# Antibody substitutions against a bacterial RNA methyltransferase

The surface covered by this antibody combined a hydrophobic patch, formed largely by β-strands, with an adjoining loop and several basic side chains. It belonged to a bacterial RNA methyltransferase, or possibly one domain of it. Structures and outcomes alike were computed rather than measured, with each effect judged by comparing modelled interfaces.

Target: MSYDESLASRVREILSSVAGFSEKKMFGGLCFLIHGNMCCGVLQDELVLRLDPKRAQALLSGPHTRPMDFTGRPMKGFVFVEAGGLATDRQLRDRVSMAREFAQSLPRKTGNKLPPRRSTTPPTKRRRA

Starting antibody variable domains: VH: QVQLQESGAEVMKPGASVKISCKATGYSFEFTLDEWVKQRPGHGLEWIGEIIPFVGDPYYNEKFKGKATFTADTSSNTAYMQLSSLTSEDSAVYYCARLTLKGEYWGQGTTLTVSS VL: DIELTQSPATLSVTPGDSVSLSCRASQSVGSELHWYQQKSHESPRLLIKYVSESMSGIPSRFSGSGSGTDFTLSINSVETEDFGMYFCQQSDDEPLTFGGGTKLEIK

This is the structural model for those sequences.
Amino acid sequence: MSYDESLASRVREILSSVAGFSEKKMFGGLCFLIHGNMCCGVLQDELVLRLDPKRAQALLSGPHTRPMDFTGRPMKGFVFVEAGGLATDRQLRDRVSMAREFAQSLPRKTGNKLPPRRSTTPPTKRRRA
Amino acid sequence: QVQLQESGAEVMKPGASVKISCKATGYSFEFTLDEWVKQRPGHGLEWIGEIIPFVGDPYYNEKFKGKATFTADTSSNTAYMQLSSLTSEDSAVYYCARLTLKGEYWGQGTTLTVSS
Amino acid sequence: DIELTQSPATLSVTPGDSVSLSCRASQSVGSELHWYQQKSHESPRLLIKYVSESMSGIPSRFSGSGSGTDFTLSINSVETEDFGMYFCQQSDDEPLTFGGGTKLEIK
């Protein structure tokens, strides 16, 4: 399949008891949500983190990380962490905890009959390279 | 190779709504940024907005807030744009583009004609 | 909104000529400037991202340069398949905007 189920299980163990936890299968990956907001995801053997843009920038200066860039569309606040940065449970837990904290800081999108508000768009501003 | 197939041309009356689909075929299991673009003769290309289906939160050009609504069905690898309260100004060709981590793909365009 | 002004509006050239297409931004976009080609009755195609990074499969005769507000797409030794519209596009600030285009035509 398209994502590492072992990595997904490790992430799920960290997040499954968090209030508002849910999962969403996506074409090419698995997305973990907190109160309807993306927290992190697994794409192939990598972890995708959604973070505060400043925290993401800081993480990108370290090893085993790379920015999310869609053919000239960098997405601030998103970081890929390669397998070498996820080898230990501590490494994984530290990454996932950062993403959990950010997702918990966002306006809630679940537990409502009405659809989430469309104006609550995450920052997708492109930065100067 | 990934190919994007948009829904067929539409002829609509003012005040109606239309939903344009954009389905990826081939092998596309990548994390994507989906964008929508409007092209009218003599008006060039206008960016309507974007959505990361993995995140689910769309971002709209202010000109199109309230006009366009993006959704995605990840199980079918299909993105959607709904245009509401159609006027003749909405007559255009609408492109979907799917930006991946390695390449960029465009649909063939959907011609929308709004006339009474 | 960041306005992108492309010049000239039309370039008439003979195959084998070398040409330069200009794109000027109303404010600095750094290196977040991209070039698209659109042939008649076709969808746009990304040629060059980030000013000068050619996409896979793009002939080496296409190159980009510039920074800040002034950018150039160069085509060395134009081939008949190159005729069509060329658009610059900035991704530095939302909304993303396109230039008005330069038509490259045979003559």

Residues were numbered sequentially along each chain, not by an antibody numbering scheme. Each mutant was built on the best design so far, the incumbent, and compared with it.

## Heavy-chain Phe29 to Met and Pro53 to Lys

Heavy-chain Phe29, in CDR-H1, rested against target Phe27, while Pro53, in CDR-H2, had no lasting contact. They became Met and Lys.

Predicted binding was essentially unchanged, and the starting design remained the incumbent. Neither new side chain engaged the target consistently, though heavy-chain Thr100 and Gly103 gained backbone hydrogen bonds to target Thr71. The ring at position 29 seemed dispensable, unless those bonds offset its loss.

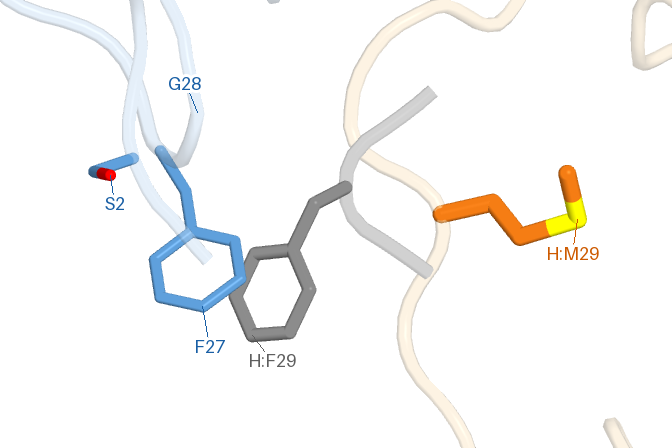
Heavy-chain Phe29 to Met near target Phe27 and Gly28, with the old side chain gray, the new one orange and the target blue. Dashes in these pictures mark polar contacts in a single prediction; the text counts only contacts that most of the models share.

## Heavy-chain Val55 to Ile, Thr100 to Asp and Leu101 to Phe

In CDR-H2, heavy-chain Val55 touched target Phe78. In CDR-H3, Thr100 only grazed the target loop, and Leu101 lay against target Phe70 and Phe80. They became Ile, Asp and Phe, respectively.

Predicted binding improved, and all three were carried forward. The pose shifted, with heavy-chain Ile55 also reaching target Met38, Phe101 adding target Met68, and Asp100 hydrogen-bonding to target Thr71 through its backbone. Larger hydrophobic side chains probably covered the patch more fully, though no substitution could be credited alone.

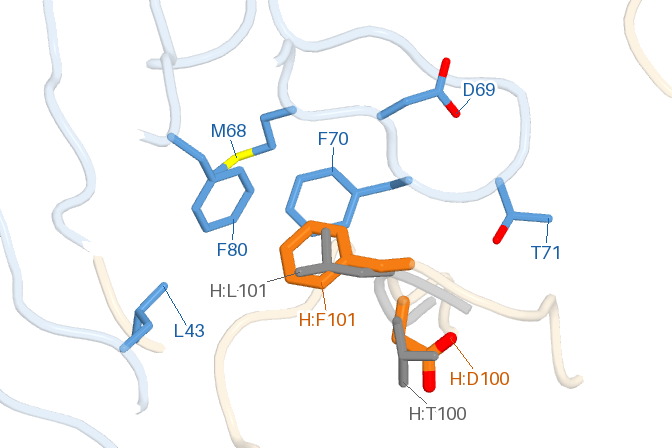
Heavy-chain Leu101 to Phe and Thr100 to Asp, with target Met68, Phe70, Thr71 and Phe80.

## Heavy-chain Phe101 to Gly and light-chain Ser91 to Tyr

Heavy-chain Phe101, which covered target Met68, Phe70 and Phe80, became Gly. Light-chain Ser91, in CDR-L3 at the fringe of target Gly72 and Arg73, became Tyr.

The pair was predicted to be damaging and was dropped. Light-chain Tyr91 met target Arg73, but heavy-chain Gly101 hardly reached the target, and the pose moved. Removing the ring likely left hydrophobic surface uncovered.

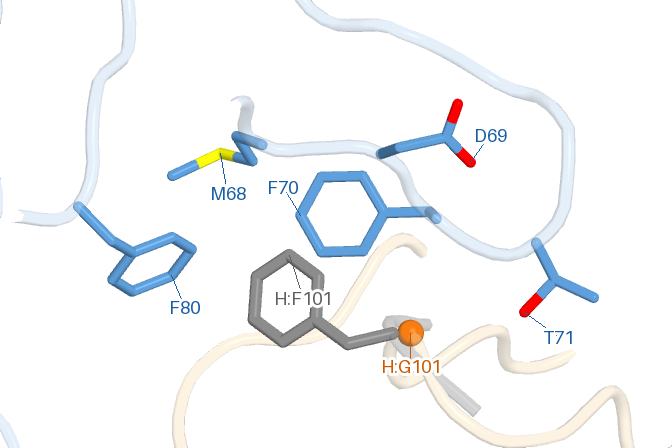
Heavy-chain Phe101 to Gly beside target Met68, Phe70 and Phe80.

## Heavy-chain Phe31 to Tyr and Ile52 to Ser, light-chain Asp93 to Gln

Heavy-chain Phe31 sat among target Met38, Met68, Phe70 and Phe78, and Ile52 brushed target Phe70. They became Tyr and Ser, while light-chain Asp93, which had no regular partner, became Gln.

This mutant was expected to be a far weaker binder and was discarded. It could not be placed reliably on the target, leaving no contacts to interpret. Burying a tyrosine hydroxyl among nonpolar residues may have been costly, but the other substitutions could also have been responsible.

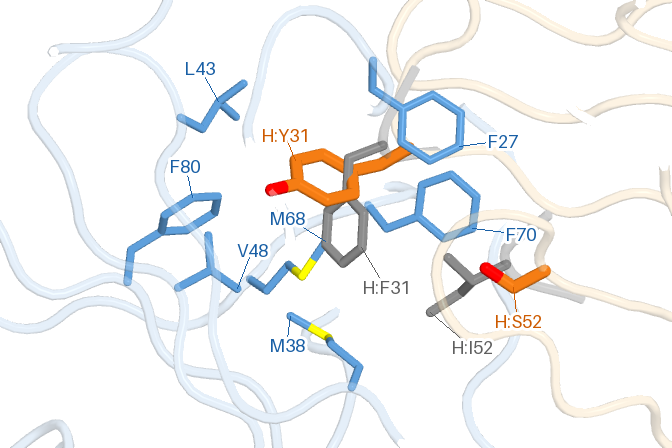
Heavy-chain Phe31 to Tyr and Ile52 to Ser, with target Met38, Leu43, Met68 and Phe70.

## Heavy-chain Asp57 to Leu

Heavy-chain Asp57, in CDR-H2, formed salt bridges with target Arg50, on a strand, and Lys109, on a helix. It became Leu.

Predicted binding was greatly reduced, so Asp stayed. No trustworthy pose emerged. Leucine is similar in size but cannot pair with positive charges, so this lone substitution suggested that the acid helped anchor the antibody.

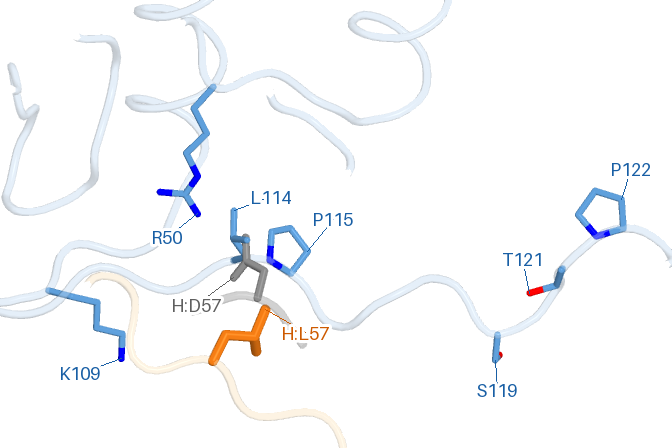
Heavy-chain Asp57 to Leu near target Arg50 and Lys109.

## Heavy-chain Phe29 to Asn, Phe31 to Trp, Gly56 to Asp and Asp57 to Glu

Heavy-chain Phe29 now touched target Leu43, Phe31 occupied the hydrophobic patch, Gly56 had no stable contact, and Asp57 paired with target Arg50 and Lys109. They became Asn, Trp, Asp and Glu, respectively.

The combination was predicted to be advantageous and became the incumbent. In a shifted pose, heavy-chain Trp31 spanned target Met26, Cys31, Met38, Leu43, Val48, Met68 and Phe70, and hydrogen-bonded to the backbone of target Gly28. Heavy-chain Glu57 kept both salt bridges, the Asp56 backbone bonded to target Lys109, and Asn29 made little contact. The broad indole plausibly suited the patch, although its contribution was not isolated.

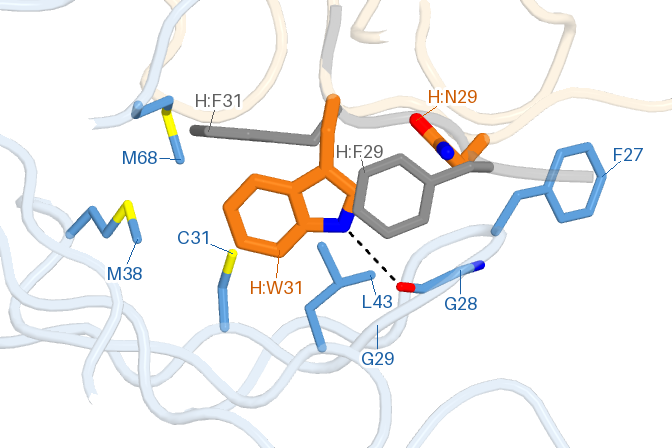
Heavy-chain Phe31 to Trp and Phe29 to Asn, with target Phe27, Gly28, Cys31, Met38, Leu43 and Met68.

## Heavy-chain Phe54 to Ile and Asp100 to Tyr, light-chain Tyr50 to Leu and Asp92 to Gln

Heavy-chain Phe54, which contacted target Met26, Met38, Phe70 and Phe78, became Ile, and Asp100, bonded to target Thr71, became Tyr. Light-chain Tyr50, hydrogen-bonded to target Asp69 and Gly72, became Leu, and Asp92, skimming the target's basic tail, became Gln.

Predicted binding was reduced, and none was kept. The pose changed, and heavy-chain Ile54 retained only target Met26. Heavy-chain Tyr100 and light-chain Leu50 lacked their predecessors' hydrogen bonds, while light-chain Gln92 had no steady partner. Lost packing and lost polar contacts could both have mattered.

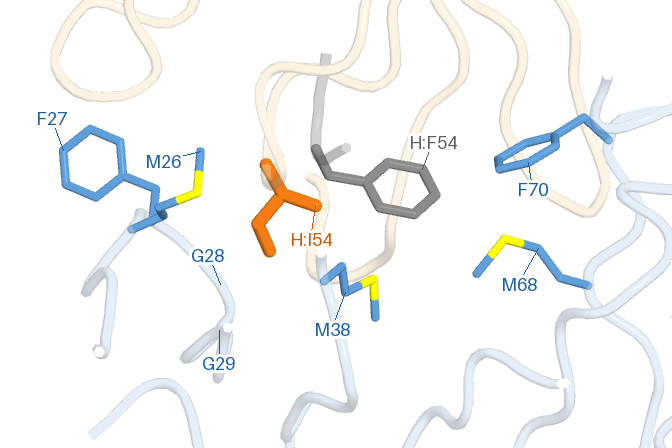
Heavy-chain Phe54 to Ile beside target Met26, Met38 and Phe70.

## Heavy-chain Glu35 to Thr and Glu50 to Pro

Heavy-chain Glu35 and Glu50 both formed salt bridges with Arg73 in the target loop. They became Thr and Pro.

The change was predicted to be severely damaging and was rejected. The model found no convincing pose. Removing both acids probably deprived the arginine of its charge partners, and proline may also have distorted the antibody's backbone.

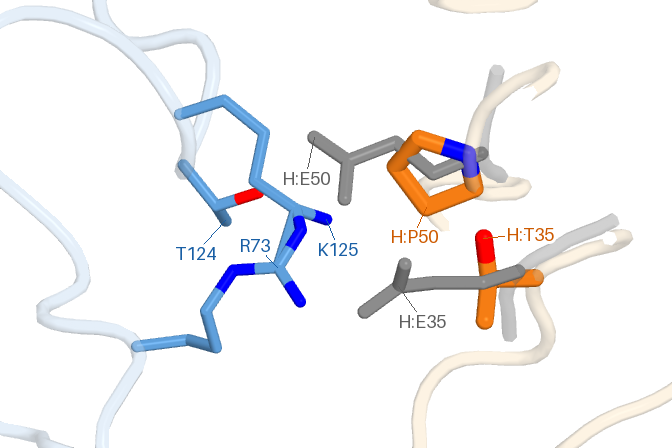
Heavy-chain Glu50 to Pro and Glu35 to Thr, overlaid on the incumbent's pose near target Arg73.

## Heavy-chain Glu30 to Ile

Heavy-chain Glu30 lay against target Met26 and Phe27, bonding to the latter's backbone through both its side chain and its own backbone. It became Ile.

A weaker binder was expected, and Glu was retained. Ile kept the Met26 contact and the bond between backbones, but lost the packing on Phe27 and the side-chain hydrogen bond. Despite its hydrophobic neighbours, this position apparently benefited from a polar group.

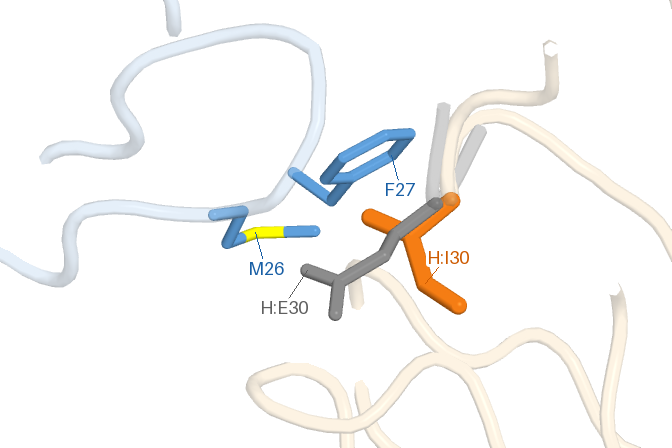
Heavy-chain Glu30 to Ile beside target Met26 and Phe27.

## Heavy-chain Thr32 to Tyr

Heavy-chain Thr32, in CDR-H1, only just reached target Phe70. It became Tyr.

Predicted binding improved, and Tyr joined the incumbent. Its own contact remained marginal. Nearby, heavy-chain Trp31 switched its hydrogen bond from target Gly28 to Phe27 and left target Val48, while heavy-chain Glu30 lost its backbone-to-backbone bond. These contacts did not clearly explain the gain.

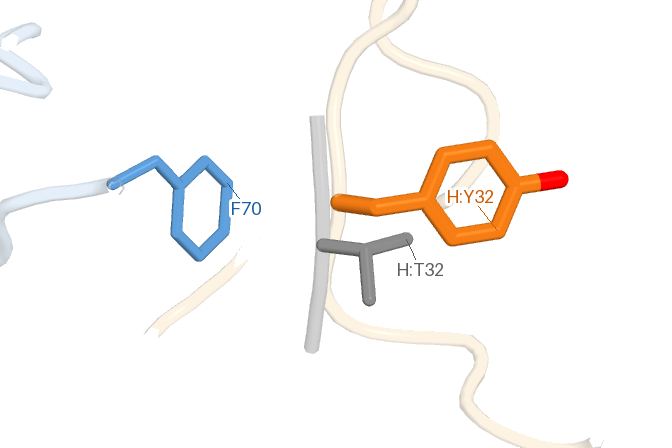
Heavy-chain Thr32 to Tyr near target Phe70.

## Heavy-chain Trp31 to Ile and Gly103 to Ser

Heavy-chain Trp31 covered target Met26, Met38, Leu43, Met68 and Phe70 and bonded to the backbone of target Phe27. It became Ile, while heavy-chain Gly103, whose backbone bonded to target Thr71, became Ser.

Predicted binding fell sharply, and the incumbent stood. Heavy-chain Ser103 preserved its bond, but Ile31 reached only target Leu43 and Phe70. The pose shifted, adding light-chain hydrogen bonds but breaking the salt bridge between heavy-chain Glu50 and target Arg73. The likeliest explanation was that Ile was too small to replace the indole.

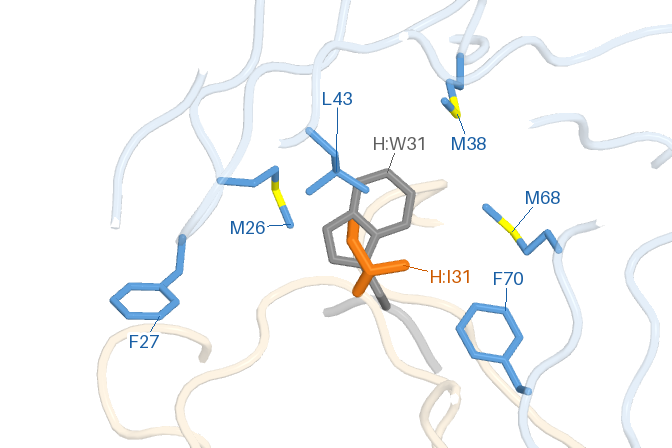
Heavy-chain Trp31 to Ile among target Met26, Phe27, Met38, Leu43, Met68 and Phe70.

## Heavy-chain Glu104 to Gln and light-chain Ser91 to Ala

Heavy-chain Glu104 lay at the margin of target Thr71, and light-chain Ser91 lightly touched the target loop around Gly72 and Arg73. They became Gln and Ala.

The mutant was expected to be a stronger binder, and both were adopted. Heavy-chain Gln104 packed against target Thr71 and bonded to its backbone, perhaps because an amide can donate a hydrogen bond where a carboxylate cannot. Light-chain Ala91 stayed peripheral, but light-chain Tyr50 gained target Pro74 and Glu94 formed a salt bridge with target Arg73.

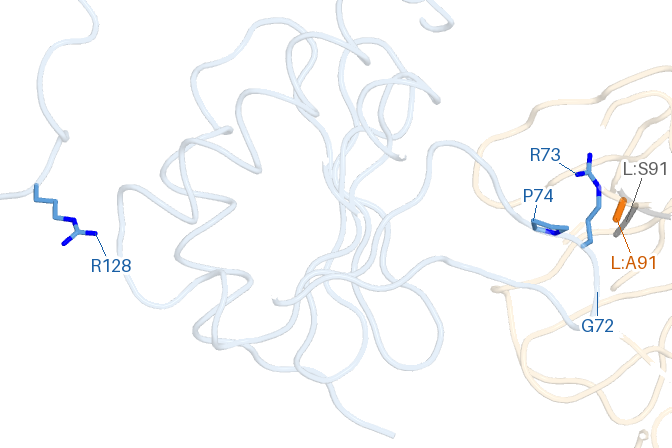
Light-chain Ser91 to Ala near target Gly72, Arg73 and Pro74.

## Heavy-chain Phe54 to Asp and Phe101 to Gln

Heavy-chain Phe54 touched target Met26, Met38, Phe70 and Phe78, while Phe101 touched target Leu43, Met68, Phe70 and Phe80. They became Asp and Gln.

These substitutions were predicted to be damaging and were set aside. Heavy-chain Asp54 kept only target Met26, gaining a backbone bond to target Lys24, and Gln101 kept only target Phe70 and Phe80. Polar side chains seemed poor replacements for rings on this nonpolar surface.

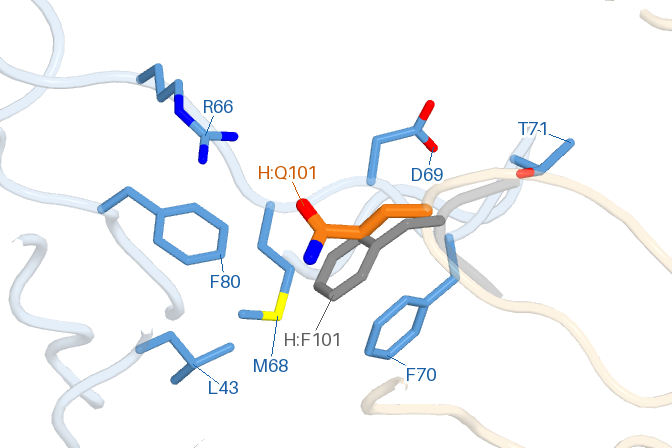
Heavy-chain Phe101 to Gln with target Leu43, Met68, Phe70 and Phe80.

## Heavy-chain Ser28 to Arg and Glu30 to Asp

Heavy-chain Ser28 grazed target Phe27, while Glu30 touched target Met26 and bonded to the Phe27 backbone. They became Arg and Asp.

Predicted binding improved, and both were carried forward. Both new residues packed against target Phe27, and heavy-chain Asp30 preserved the Met26 contact and the hydrogen bond. Arginine can lie along an aromatic ring, and the shorter acid may have fitted more closely, but their effects were not separated.

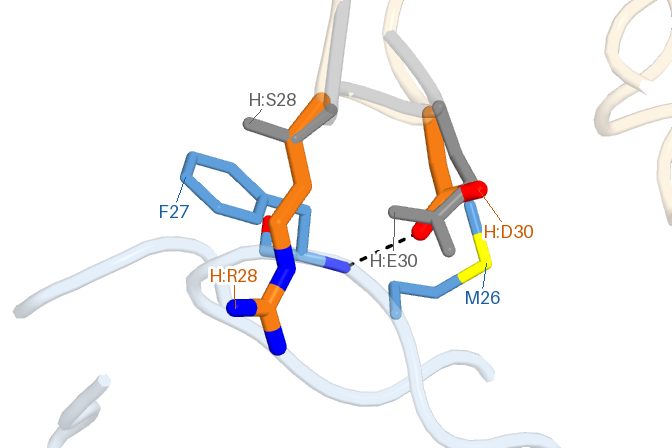
Heavy-chain Glu30 to Asp and Ser28 to Arg beside target Met26 and Phe27.

## Heavy-chain Tyr32 to Asp and Leu99 to Phe

Heavy-chain Tyr32 brushed target Phe70, and Leu99, in CDR-H3, packed against it. They became Asp and Phe.

The mutant was expected to bind more weakly and was not kept. Heavy-chain Phe99 added target Arg73 and Asp32 remained marginal, but Trp31 lost target Met68 and Phe70. Either substitution might have unsettled the tryptophan.

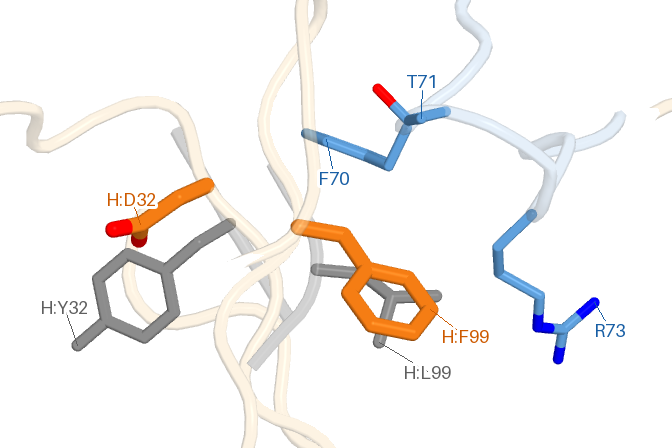
Heavy-chain Leu99 to Phe and Tyr32 to Asp near target Phe70, Thr71 and Arg73.

## The resulting design

The best design was the incumbent established by heavy-chain Ser28 to Arg and Glu30 to Asp. It also carried heavy-chain Asn29, Trp31, Tyr32, Ile55, Asp56, Glu57, Asp100, Phe101 and Gln104, and light-chain Ala91. Its interface was modelled with confidence, and its predicted binding was greatly improved over the start.

Final antibody: VH: QVQLQESGAEVMKPGASVKISCKATGYRNDWYLDEWVKQRPGHGLEWIGEIIPFIDEPYYNEKFKGKATFTADTSSNTAYMQLSSLTSEDSAVYYCARLDFKGQYWGQGTTLTVSS VL: DIELTQSPATLSVTPGDSVSLSCRASQSVGSELHWYQQKSHESPRLLIKYVSESMSGIPSRFSGSGSGTDFTLSINSVETEDFGMYFCQQADDEPLTFGGGTKLEIK

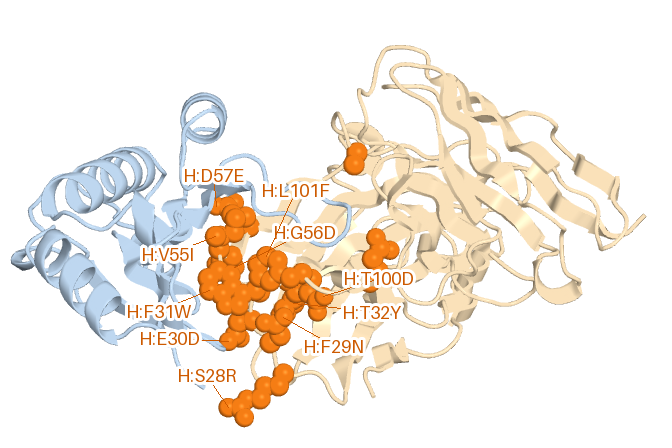
The final complex, with the target pale blue, the antibody pale orange and side chains that differ from the start as orange spheres.

## What the predictions favored

On the target's hydrophobic patch around Met26, Met38, Leu43, Met68, Phe70, Phe78 and Phe80, the predictions favored large nonpolar side chains: heavy-chain Trp31, Phe54 and Phe101, supported by Ile55. They favored acids opposite the basic residues, with heavy-chain Glu57 facing target Arg50 and Lys109, and heavy-chain Glu35 and Glu50 and light-chain Glu94 facing target Arg73.

At the edges, the preferred designs offered hydrogen-bond partners: heavy-chain Asp30 for the target Phe27 backbone, heavy-chain Gln104 and the CDR-H3 backbone for target Thr71, and light-chain Tyr50 for target Asp69. Heavy-chain Tyr32 was also favored, for reasons that remained unclear.

The predictions argued against shrinking the three central aromatic residues, making them more polar, or removing the acids at heavy-chain positions 30, 35, 50 and 57. Only the warnings for positions 30 and 57 rested on single substitutions, and the rest were inferred from combinations.